A methionine at the very start of the target's chain is the most distinctive residue of this site, with a long, oily side chain that offers a binder something to wrap around. The target is dUTP diphosphatase from Alphaproteobacteria, possibly just one domain of it, and the binder is a 67-residue miniprotein. Every structure here, and every verdict on whether a change helps binding, comes from computation rather than measurement.

Target sequence: MDVVAAEELDLQPGQRHAVATGFRVAIPEGYEIQVRPRSGLALKHGITVPNTPGTIDSDYRGELKILLINHGSEPFPIRRGERIAQLVPAAVAVARFEEVTELCETERGHGGFGSTGGHAAL

Starting binder: QDRTPYLSLRPDDDGNFLFTFSSYDPDRDEWVSFELIFDPATEEWLNGDFDAIGVDDDGRFFLPAKR

A model of the two together, with the target as the first chain:
Amino acid sequence: MDVVAAEELDLQPGQRHAVATGFRVAIPEGYEIQVRPRSGLALKHGITVPNTPGTIDSDYRGELKILLINHGSEPFPIRRGERIAQLVPAAVAVARFEEVTELCETERGHGGFGSTGGHAAL
Amino acid sequence: QDRTPYLSLRPDDDGNFLFTFSSYDPDRDEWVSFELIFDPATEEWLNGDFDAIGVDDDGRFFLPAKR
């Protein structure tokens, strides 16, 4: 599901901005909402979502803001009602921990969690 | 932020995600809510012909027209 901007600005080349959405989030323990870039914006304009905070934890109650950065060479207009990012709900992985080599090839060893859980517990 | 709209998330019994969108309706002096269901296996929304969500100038959720 796409989310639309609740503010307006021109995002300059190299500029980053946390774009207001106008709503707060309440997420139960064990779940998260991921903020993903829209492929059309990344492909045509170099607009991406830098990774933080791309994940909203269960303790956060503030407004959801979409961090965008313009890696392009031209100003990008952000206008109210314009689609700026994609929201994807997910369960926080209890661990896709496997003893096989697939763990090495998948960064889902977690956003570090599964691997960290295996390592950091030591 | 007594009247800031909010989204709440919970799992349902079928392994889907239930999104509840709550906003204050000043015409009724009450909070109103609607719900959408997301299927994580297909990454599709099961109960609407929509693909976006927004908040208008009055602080209410709206579903932009599909394009």

In the starting model, binder strand 1 makes backbone hydrogen bonds with the target's Arg24 and Ala26, and strand 5 does the same with the target's Asp2 and Val4. Each variant below alters only the binder, and is made from and compared with the best design so far.

Is proline 5 to histidine, with proline 64 to threonine and alanine 65 to proline, an upgrade? Binder Pro5 rests on target Phe23 and bonds to Arg24's backbone. In strand 6, Pro64 grazes target Val4 and Arg83, and Ala65's backbone hydrogen-bonds to that arginine.

Prediction: No, it's a downgrade. The variant finds no reliable bound position. Pro5's rigid ring may prepare the approach to strand 1, but the substitutions cannot be judged separately.

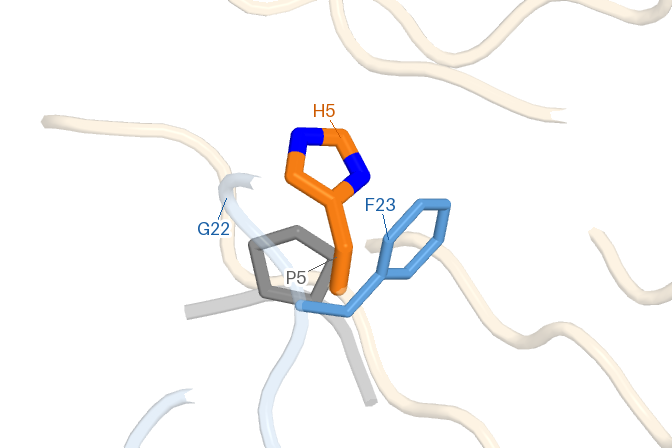
Proline 5 to histidine beside target Gly22 and Phe23, with the old side chain gray, the new one orange and target residues blue. In every panel, a dashed line is a polar contact in that particular model; some don't hold up in repeat predictions, and the text doesn't count them.

How do leucine 7 to tyrosine, alanine 65 to glutamate and lysine 66 to serine affect affinity? Binder Leu7 lies against target Phe23 while pairing with Arg24 and Ala26. Ala65 bonds to target Arg83, which Lys66 only brushes.

Prediction: Detrimental. Again the model cannot place the binder with confidence. A bulky, polar-tipped tyrosine may crowd the space where the strands meet.

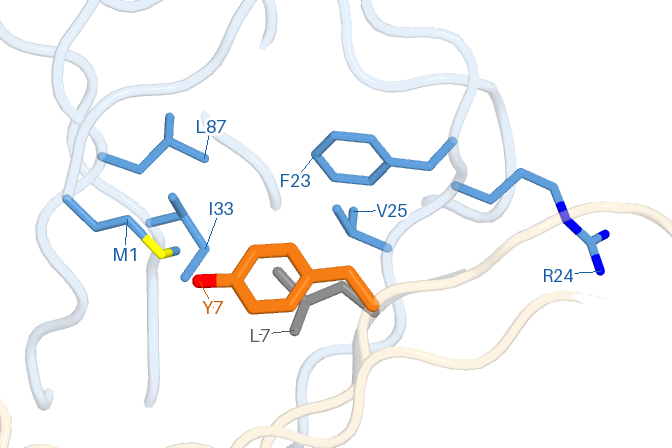
Leucine 7 to tyrosine among target Met1, Phe23, Val25, Ile33 and Leu87.

Should proline 11 to leucine go into an affinity-maturation round? Binder Pro11, in strand 1, leans on target Tyr31.

Prediction: Optional; binding seems unaffected. Leucine keeps the contact, suggesting that either nonpolar side chain suits the tyrosine ring.

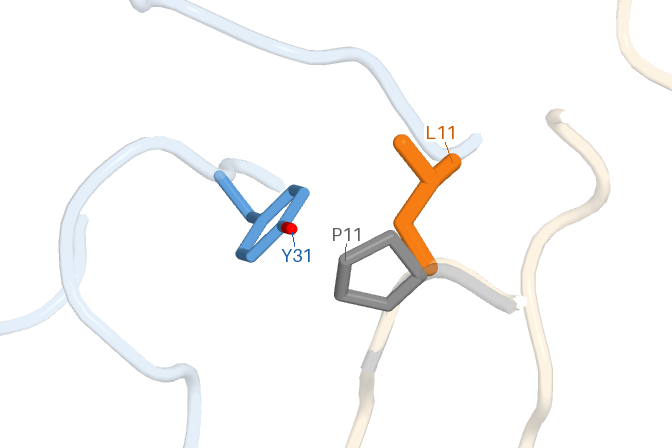
Proline 11 to leucine next to target Tyr31.

For tighter binding, is it worth synthesizing leucine 9 to threonine, phenylalanine 17 to leucine and proline 64 to arginine? Binder Leu9 bonds to target Ala26 and touches Pro28 and Pro89. Phe17, in strand 2, covers target Tyr31, Pro89 and Ala90, while Pro64 skims Val4 and Arg83.

Prediction: Probably not; binding looks unchanged. Thr9 gives up target Pro89, and Leu17 retains only Tyr31. Binder Arg64 bonds to target Gly81's backbone but sits near the like-charged Arg83, which loses its bond to binder Ala65. Gains and losses may cancel.

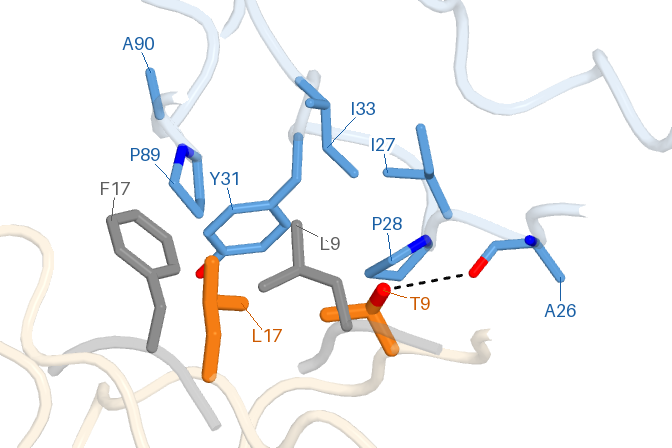
Leucine 9 to threonine and phenylalanine 17 to leucine near target Ala26, Pro28, Tyr31 and Pro89.

Is alanine 52 to glycine an upgrade? Binder Ala52, in strand 5, nestles against target Asp2 and Arg83.

Prediction: No, it's a sideways move. Glycine hardly reaches either, though binder Pro64 now meets target Arg83. The methyl group appears dispensable.

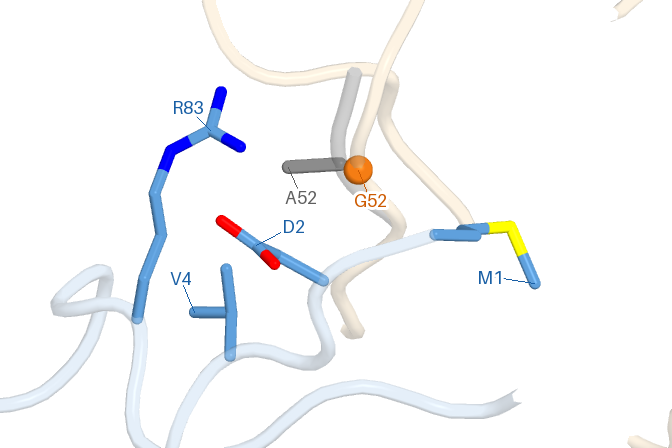
Alanine 52 to glycine near target Met1, Asp2, Val4 and Arg83.

Is valine 55 to tyrosine enhancing, neutral or detrimental? Binder Val55, further along strand 5, sits against target Gly22 and Phe23.

Prediction: Detrimental. Tyrosine touches target Ala6 and Gly22 but leaves Phe23, and binder Ala65 loses its bond to target Arg83. Despite new packing elsewhere, this spot seems to suit a compact side chain better than a ring.

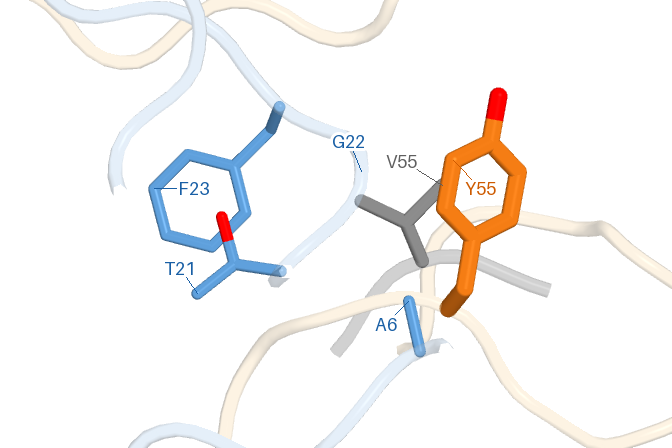
Valine 55 to tyrosine near target Ala6, Thr21, Gly22 and Phe23.

Does tryptophan 45 to phenylalanine belong in a maturation round? Binder Trp45, in strand 4, presses on target Met1.

Prediction: Yes; it seems to boost binding, and it is carried forward. Phenylalanine still touches the methionine. Binder Thr4 gains a hydrogen bond to target Arg24, Leu9 reaches Ile33 and Ile53 reaches Phe23, while some packing around target Pro28, Pro89 and Ala90 fades. The smaller ring may let the binder settle more comfortably around the methionine.

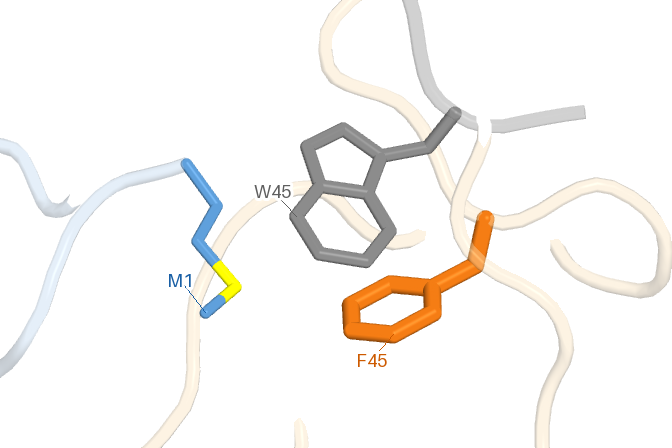
Tryptophan 45 to phenylalanine beside target Met1.

Is a variant with arginine 10 to methionine, glutamate 43 to arginine, isoleucine 53 to leucine and aspartate 57 to asparagine worth making? Binder Arg10 and Glu43 only skim target Pro28 and Met1, respectively. Ile53 contacts target Met1 and Phe23 and pairs with Asp2 and Val4, while Asp57 forms a salt bridge with target Arg80.

Prediction: Probably not; binding looks the same. Leu53 preserves isoleucine's contacts, Asn57 replaces the salt bridge with a hydrogen bond, and Met10 has no lasting partner. Arg43 bonds to target Gln86 but approaches the positive Arg36. The preserved hydrophobic center may explain the tolerance.

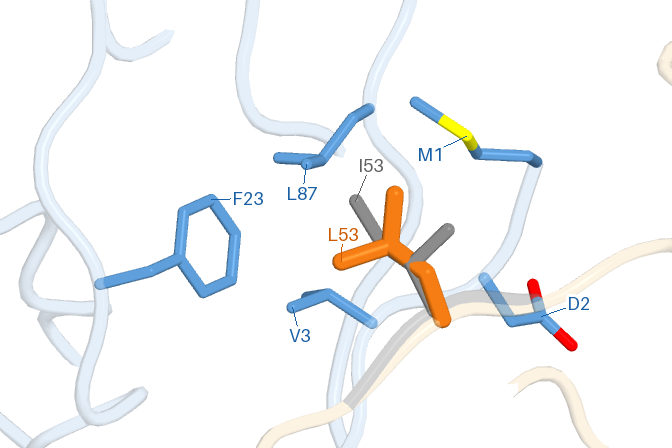
Isoleucine 53 to leucine among target Met1, Asp2, Val3, Phe23 and Leu87.

Do leucine 9 to proline, phenylalanine 45 to tyrosine, aspartate 51 to tyrosine and alanine 52 to valine add up to an upgrade? Binder Leu9 pairs with target Ala26 and touches Ile33, and Phe45 meets Met1. Asp51 pairs with target Asp2 and salt-bridges Arg83, while Ala52 rests on Asp2.

Prediction: No, it's a large downgrade, with no dependable docked arrangement. Proline lacks the backbone NH used in strand pairing, and tyrosine cannot make Asp51's salt bridge. Either could contribute, as could the other substitutions.

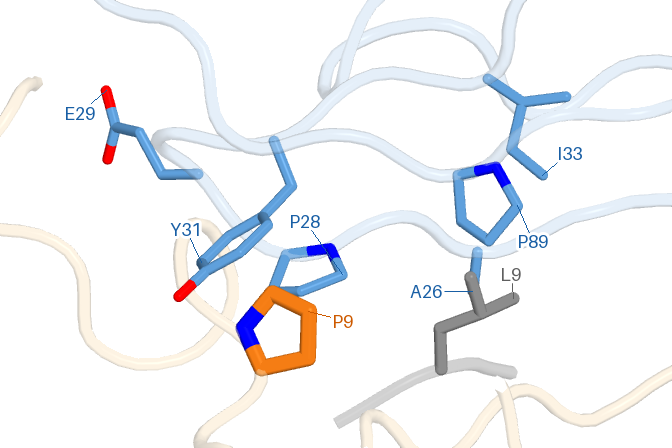
Leucine 9 to proline, laid onto the earlier design's pose, near target Ala26, Pro28, Ile33 and Pro89.

How would you classify phenylalanine 19 to valine, phenylalanine 38 to methionine, aspartate 56 to valine and phenylalanine 61 to methionine? Binder Phe19 and Phe38, in strands 2 and 3, both touch target Met1, and Phe38 also meets Pro89. Asp56 grazes target Arg80, and Phe61 lies on Phe23.

Prediction: Detrimental. Val19 and Met61 make no steady contact, Met38 keeps only target Pro89, and Val56 just brushes Gly81. Uncovering target Met1 and Phe23 together is the likely cost.

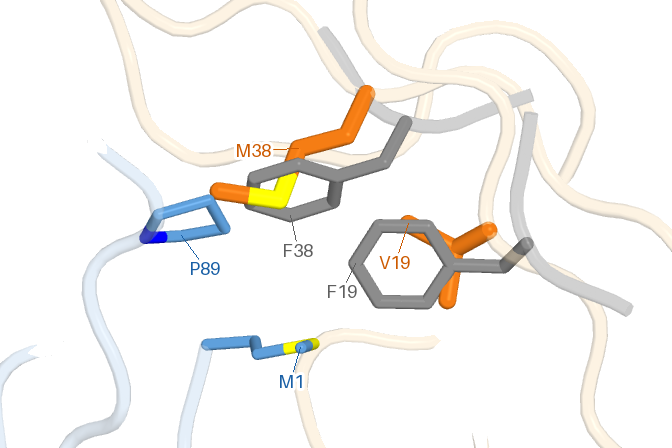
Phenylalanine 38 to methionine and phenylalanine 19 to valine near target Met1 and Pro89.

Should phenylalanine 38 to tryptophan, isoleucine 53 to phenylalanine, proline 64 to leucine and arginine 67 to glutamine advance together? Binder Phe38 touches target Met1 and Pro89, and Ile53 touches Met1 and Phe23. Pro64 barely reaches target Val4 and Arg83, and Arg67 has no stable partner.

Prediction: Yes; they seem to boost binding, and all are carried forward. Trp38 keeps its predecessor's partners, while Phe53 extends to target Leu87 with strand pairing intact. Leu64 and Gln67 both settle against target Arg83. Fuller hydrophobic packing and less positive charge near that arginine could both help, though no one substitution can claim the credit.

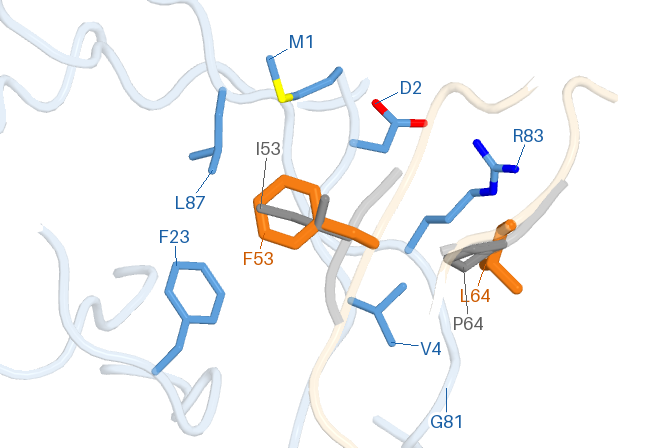
Isoleucine 53 to phenylalanine and proline 64 to leucine near target Met1, Phe23, Arg83 and Leu87.

On this new background, is alanine 52 to glycine worth synthesizing? Binder Ala52 touches target Asp2 and Arg83.

Prediction: Probably not; binding looks unchanged. Glycine only grazes the aspartate, so the methyl again appears to add little.

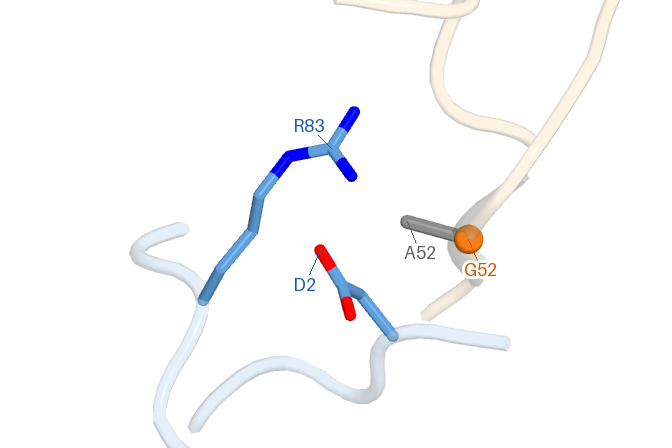
Alanine 52 to glycine beside target Asp2 and Arg83.

Is serine 8 to alanine an upgrade? Binder Ser8, in strand 1, makes glancing contact with target Ala26.

Prediction: No, it's a sideways move. Alanine's contact is just as light, suggesting that the hydroxyl does little at the interface.

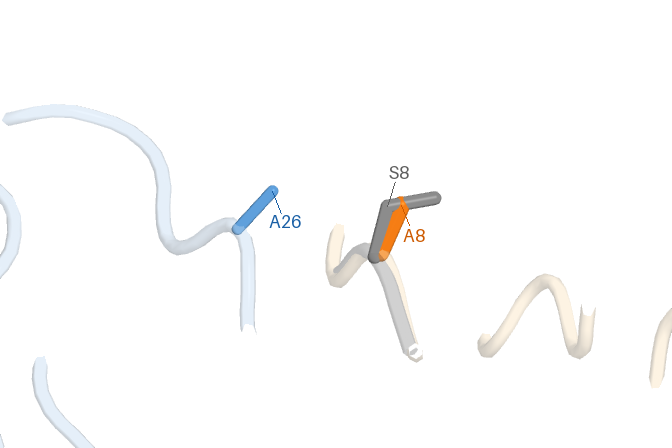
Serine 8 to alanine beside target Ala26.

What is the effect of threonine 4 to glutamine, glycine 54 to asparagine and glutamine 67 to threonine? Binder Thr4, in the opening loop, lies against target Phe23 and Arg24. Gly54 skims target Val4, and Gln67 rests on Arg83.

Prediction: Detrimental. Gln4 adds contact with target Gly22 and a backbone hydrogen bond to Arg24, and Asn54 meets Val4. But Thr67 and Ala52 slip from target Arg83, and binder Phe53 loses its backbone bond to target Asp2. Disturbed strand pairing may outweigh the additions.

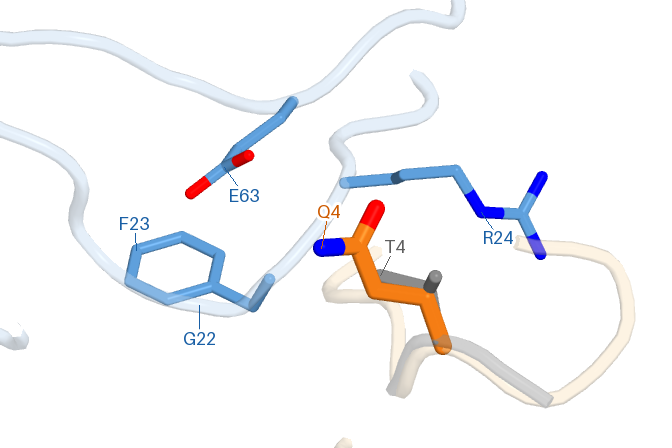
Threonine 4 to glutamine near target Gly22, Phe23, Arg24 and Glu63.

Should phenylalanine 19 to aspartate, phenylalanine 53 to asparagine, alanine 65 to tryptophan and glutamine 67 to glutamate enter a maturation round? Binder Phe19 covers target Met1 and Pro89, and Phe53 spans Met1, Phe23 and Leu87. Ala65 and Gln67 both engage target Arg83.

Prediction: No; they seem to undermine binding severely, and no credible complex emerges. Aspartate and asparagine are costly to bury against oily surfaces, which probably accounts for much of the loss.

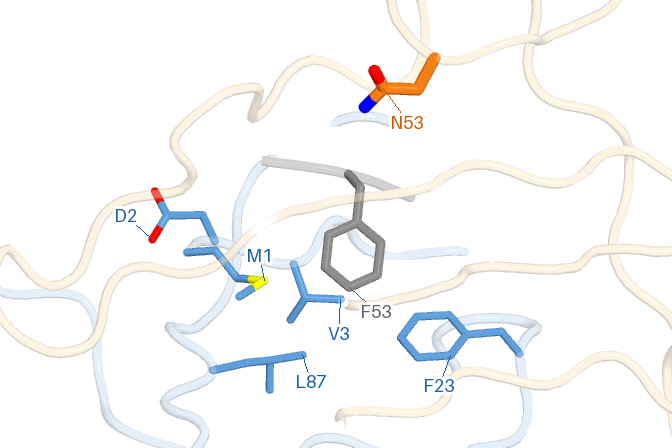
Phenylalanine 53 to asparagine, laid onto the earlier design's pose, near target Met1, Phe23 and Leu87.

Is it worth making tyrosine 6 to threonine, leucine 7 to phenylalanine, valine 55 to phenylalanine and leucine 64 to histidine? Binder Tyr6 lies along target Arg24, Leu7 and Val55 flank Phe23, with Val55 also on Gly22, and Leu64 touches Arg83.

Prediction: No, it probably binds far worse. Phe7 newly reaches target Met1 and Ile33, but Phe55 leaves Gly22, and Thr6 and His64 hardly touch their arginines. Binder Pro5 and Phe61 both lose target Phe23. As with the earlier tyrosines at binder positions 7 and 55, rings here may crowd the site.

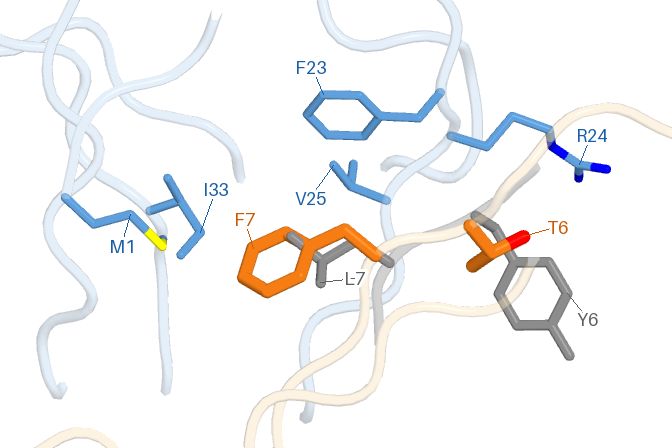
Leucine 7 to phenylalanine and tyrosine 6 to threonine near target Met1, Phe23, Arg24 and Ile33.

Is phenylalanine 19 to leucine an upgrade? Binder Phe19 bridges target Met1 and Pro89.

Prediction: No, it's a sideways move. Leucine lets go of the proline but still reaches the methionine, which valine did not. That reach may be what this position needs.

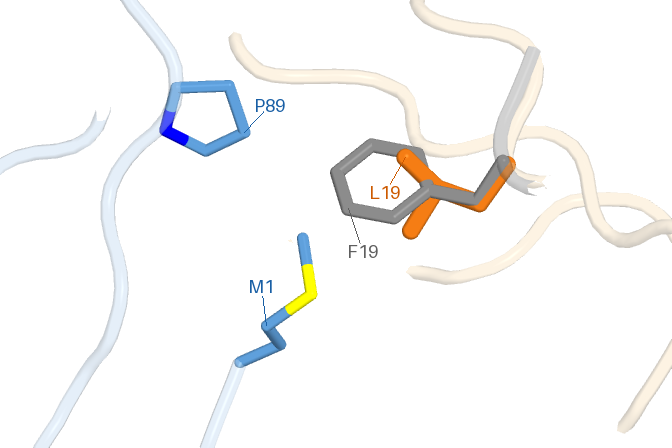
Phenylalanine 19 to leucine near target Met1 and Pro89.

Is phenylalanine 17 to tyrosine enhancing, neutral or detrimental? Binder Phe17 sits against target Tyr31, Pro89 and Ala90.

Prediction: Neutral. Tyrosine drops only Ala90 and gains no hydrogen bond to the target. Leucine was also tolerated here, so the position seems permissive.

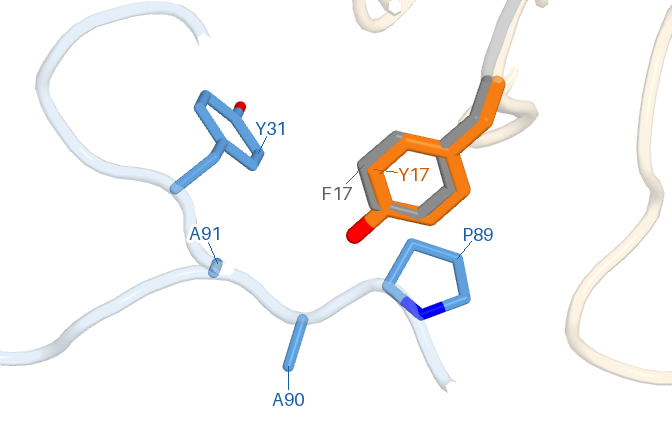
Phenylalanine 17 to tyrosine near target Tyr31, Pro89, Ala90 and Ala91.

Should serine 8 to alanine, phenylalanine 19 to leucine and alanine 65 to proline go forward as a set? Binder Ser8 brushes target Ala26, Phe19 touches Met1 and Pro89, and Ala65's backbone bonds to Arg83.

Prediction: Yes; the set seems to boost binding, and it is kept. Ala8 still grazes target Ala26, Leu19 holds only Met1, and Pro65 retains the bond to Arg83, so contacts don't explain the gain. The first two substitutions were neutral alone, hinting that proline helps by stiffening the backbone. It was never tried alone, however, and also appeared in the first, weaker variant.

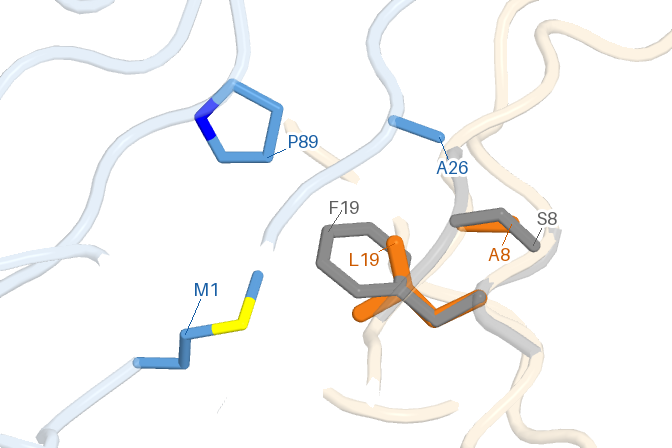
Phenylalanine 19 to leucine and serine 8 to alanine near target Met1, Ala26 and Pro89.

That variant is the overall best, with a confidently modelled interface and predicted binding far better than at the start. It carries Ala8, Leu19, Trp38, Phe45, Phe53, Leu64, Pro65 and Gln67.

Final binder: QDRTPYLALRPDDDGNFLLTFSSYDPDRDEWVSFELIWDPATEEFLNGDFDAFGVDDDGRFFLLPKQ

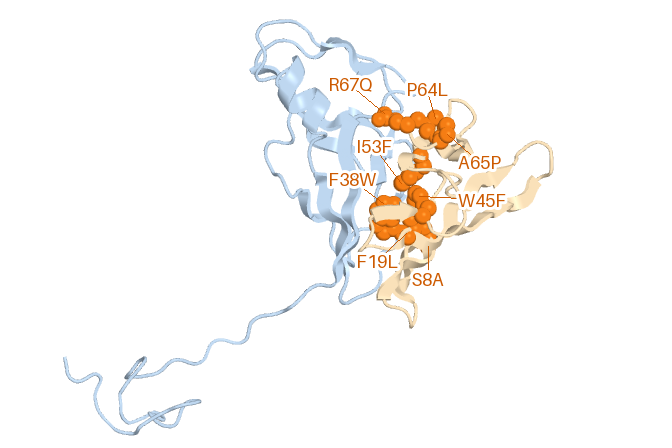
The whole final complex, with the target pale blue, the binder pale orange and side chains that differ from the start as orange spheres.

For this target, the predictions favor two strand pairings around a hydrophobic center. Binder positions 5, 7 and 9 bond to the backbone of target Arg24 and Ala26, and positions 51 and 53 to Asp2 and Val4. Target Met1 is best surrounded by sizable nonpolar side chains: leucine or phenylalanine at binder position 19, an aromatic at 38, phenylalanine rather than tryptophan at 45, and phenylalanine at 53, where it also reaches target Phe23 and Leu87.

Around target Phe23, the models favor keeping binder Pro5, Leu7, Val55 and Phe61. Target Arg83 is served by binder Asp51's charge, packing from Leu64 and Gln67, and the backbone of Pro65. Binder positions 8, 11, 17 and 52 tolerate modest changes. The predictions argue against rings at 7 or 55 and, less firmly because they came only in combinations, against proline at 9 and short or polar side chains facing the target's methionine.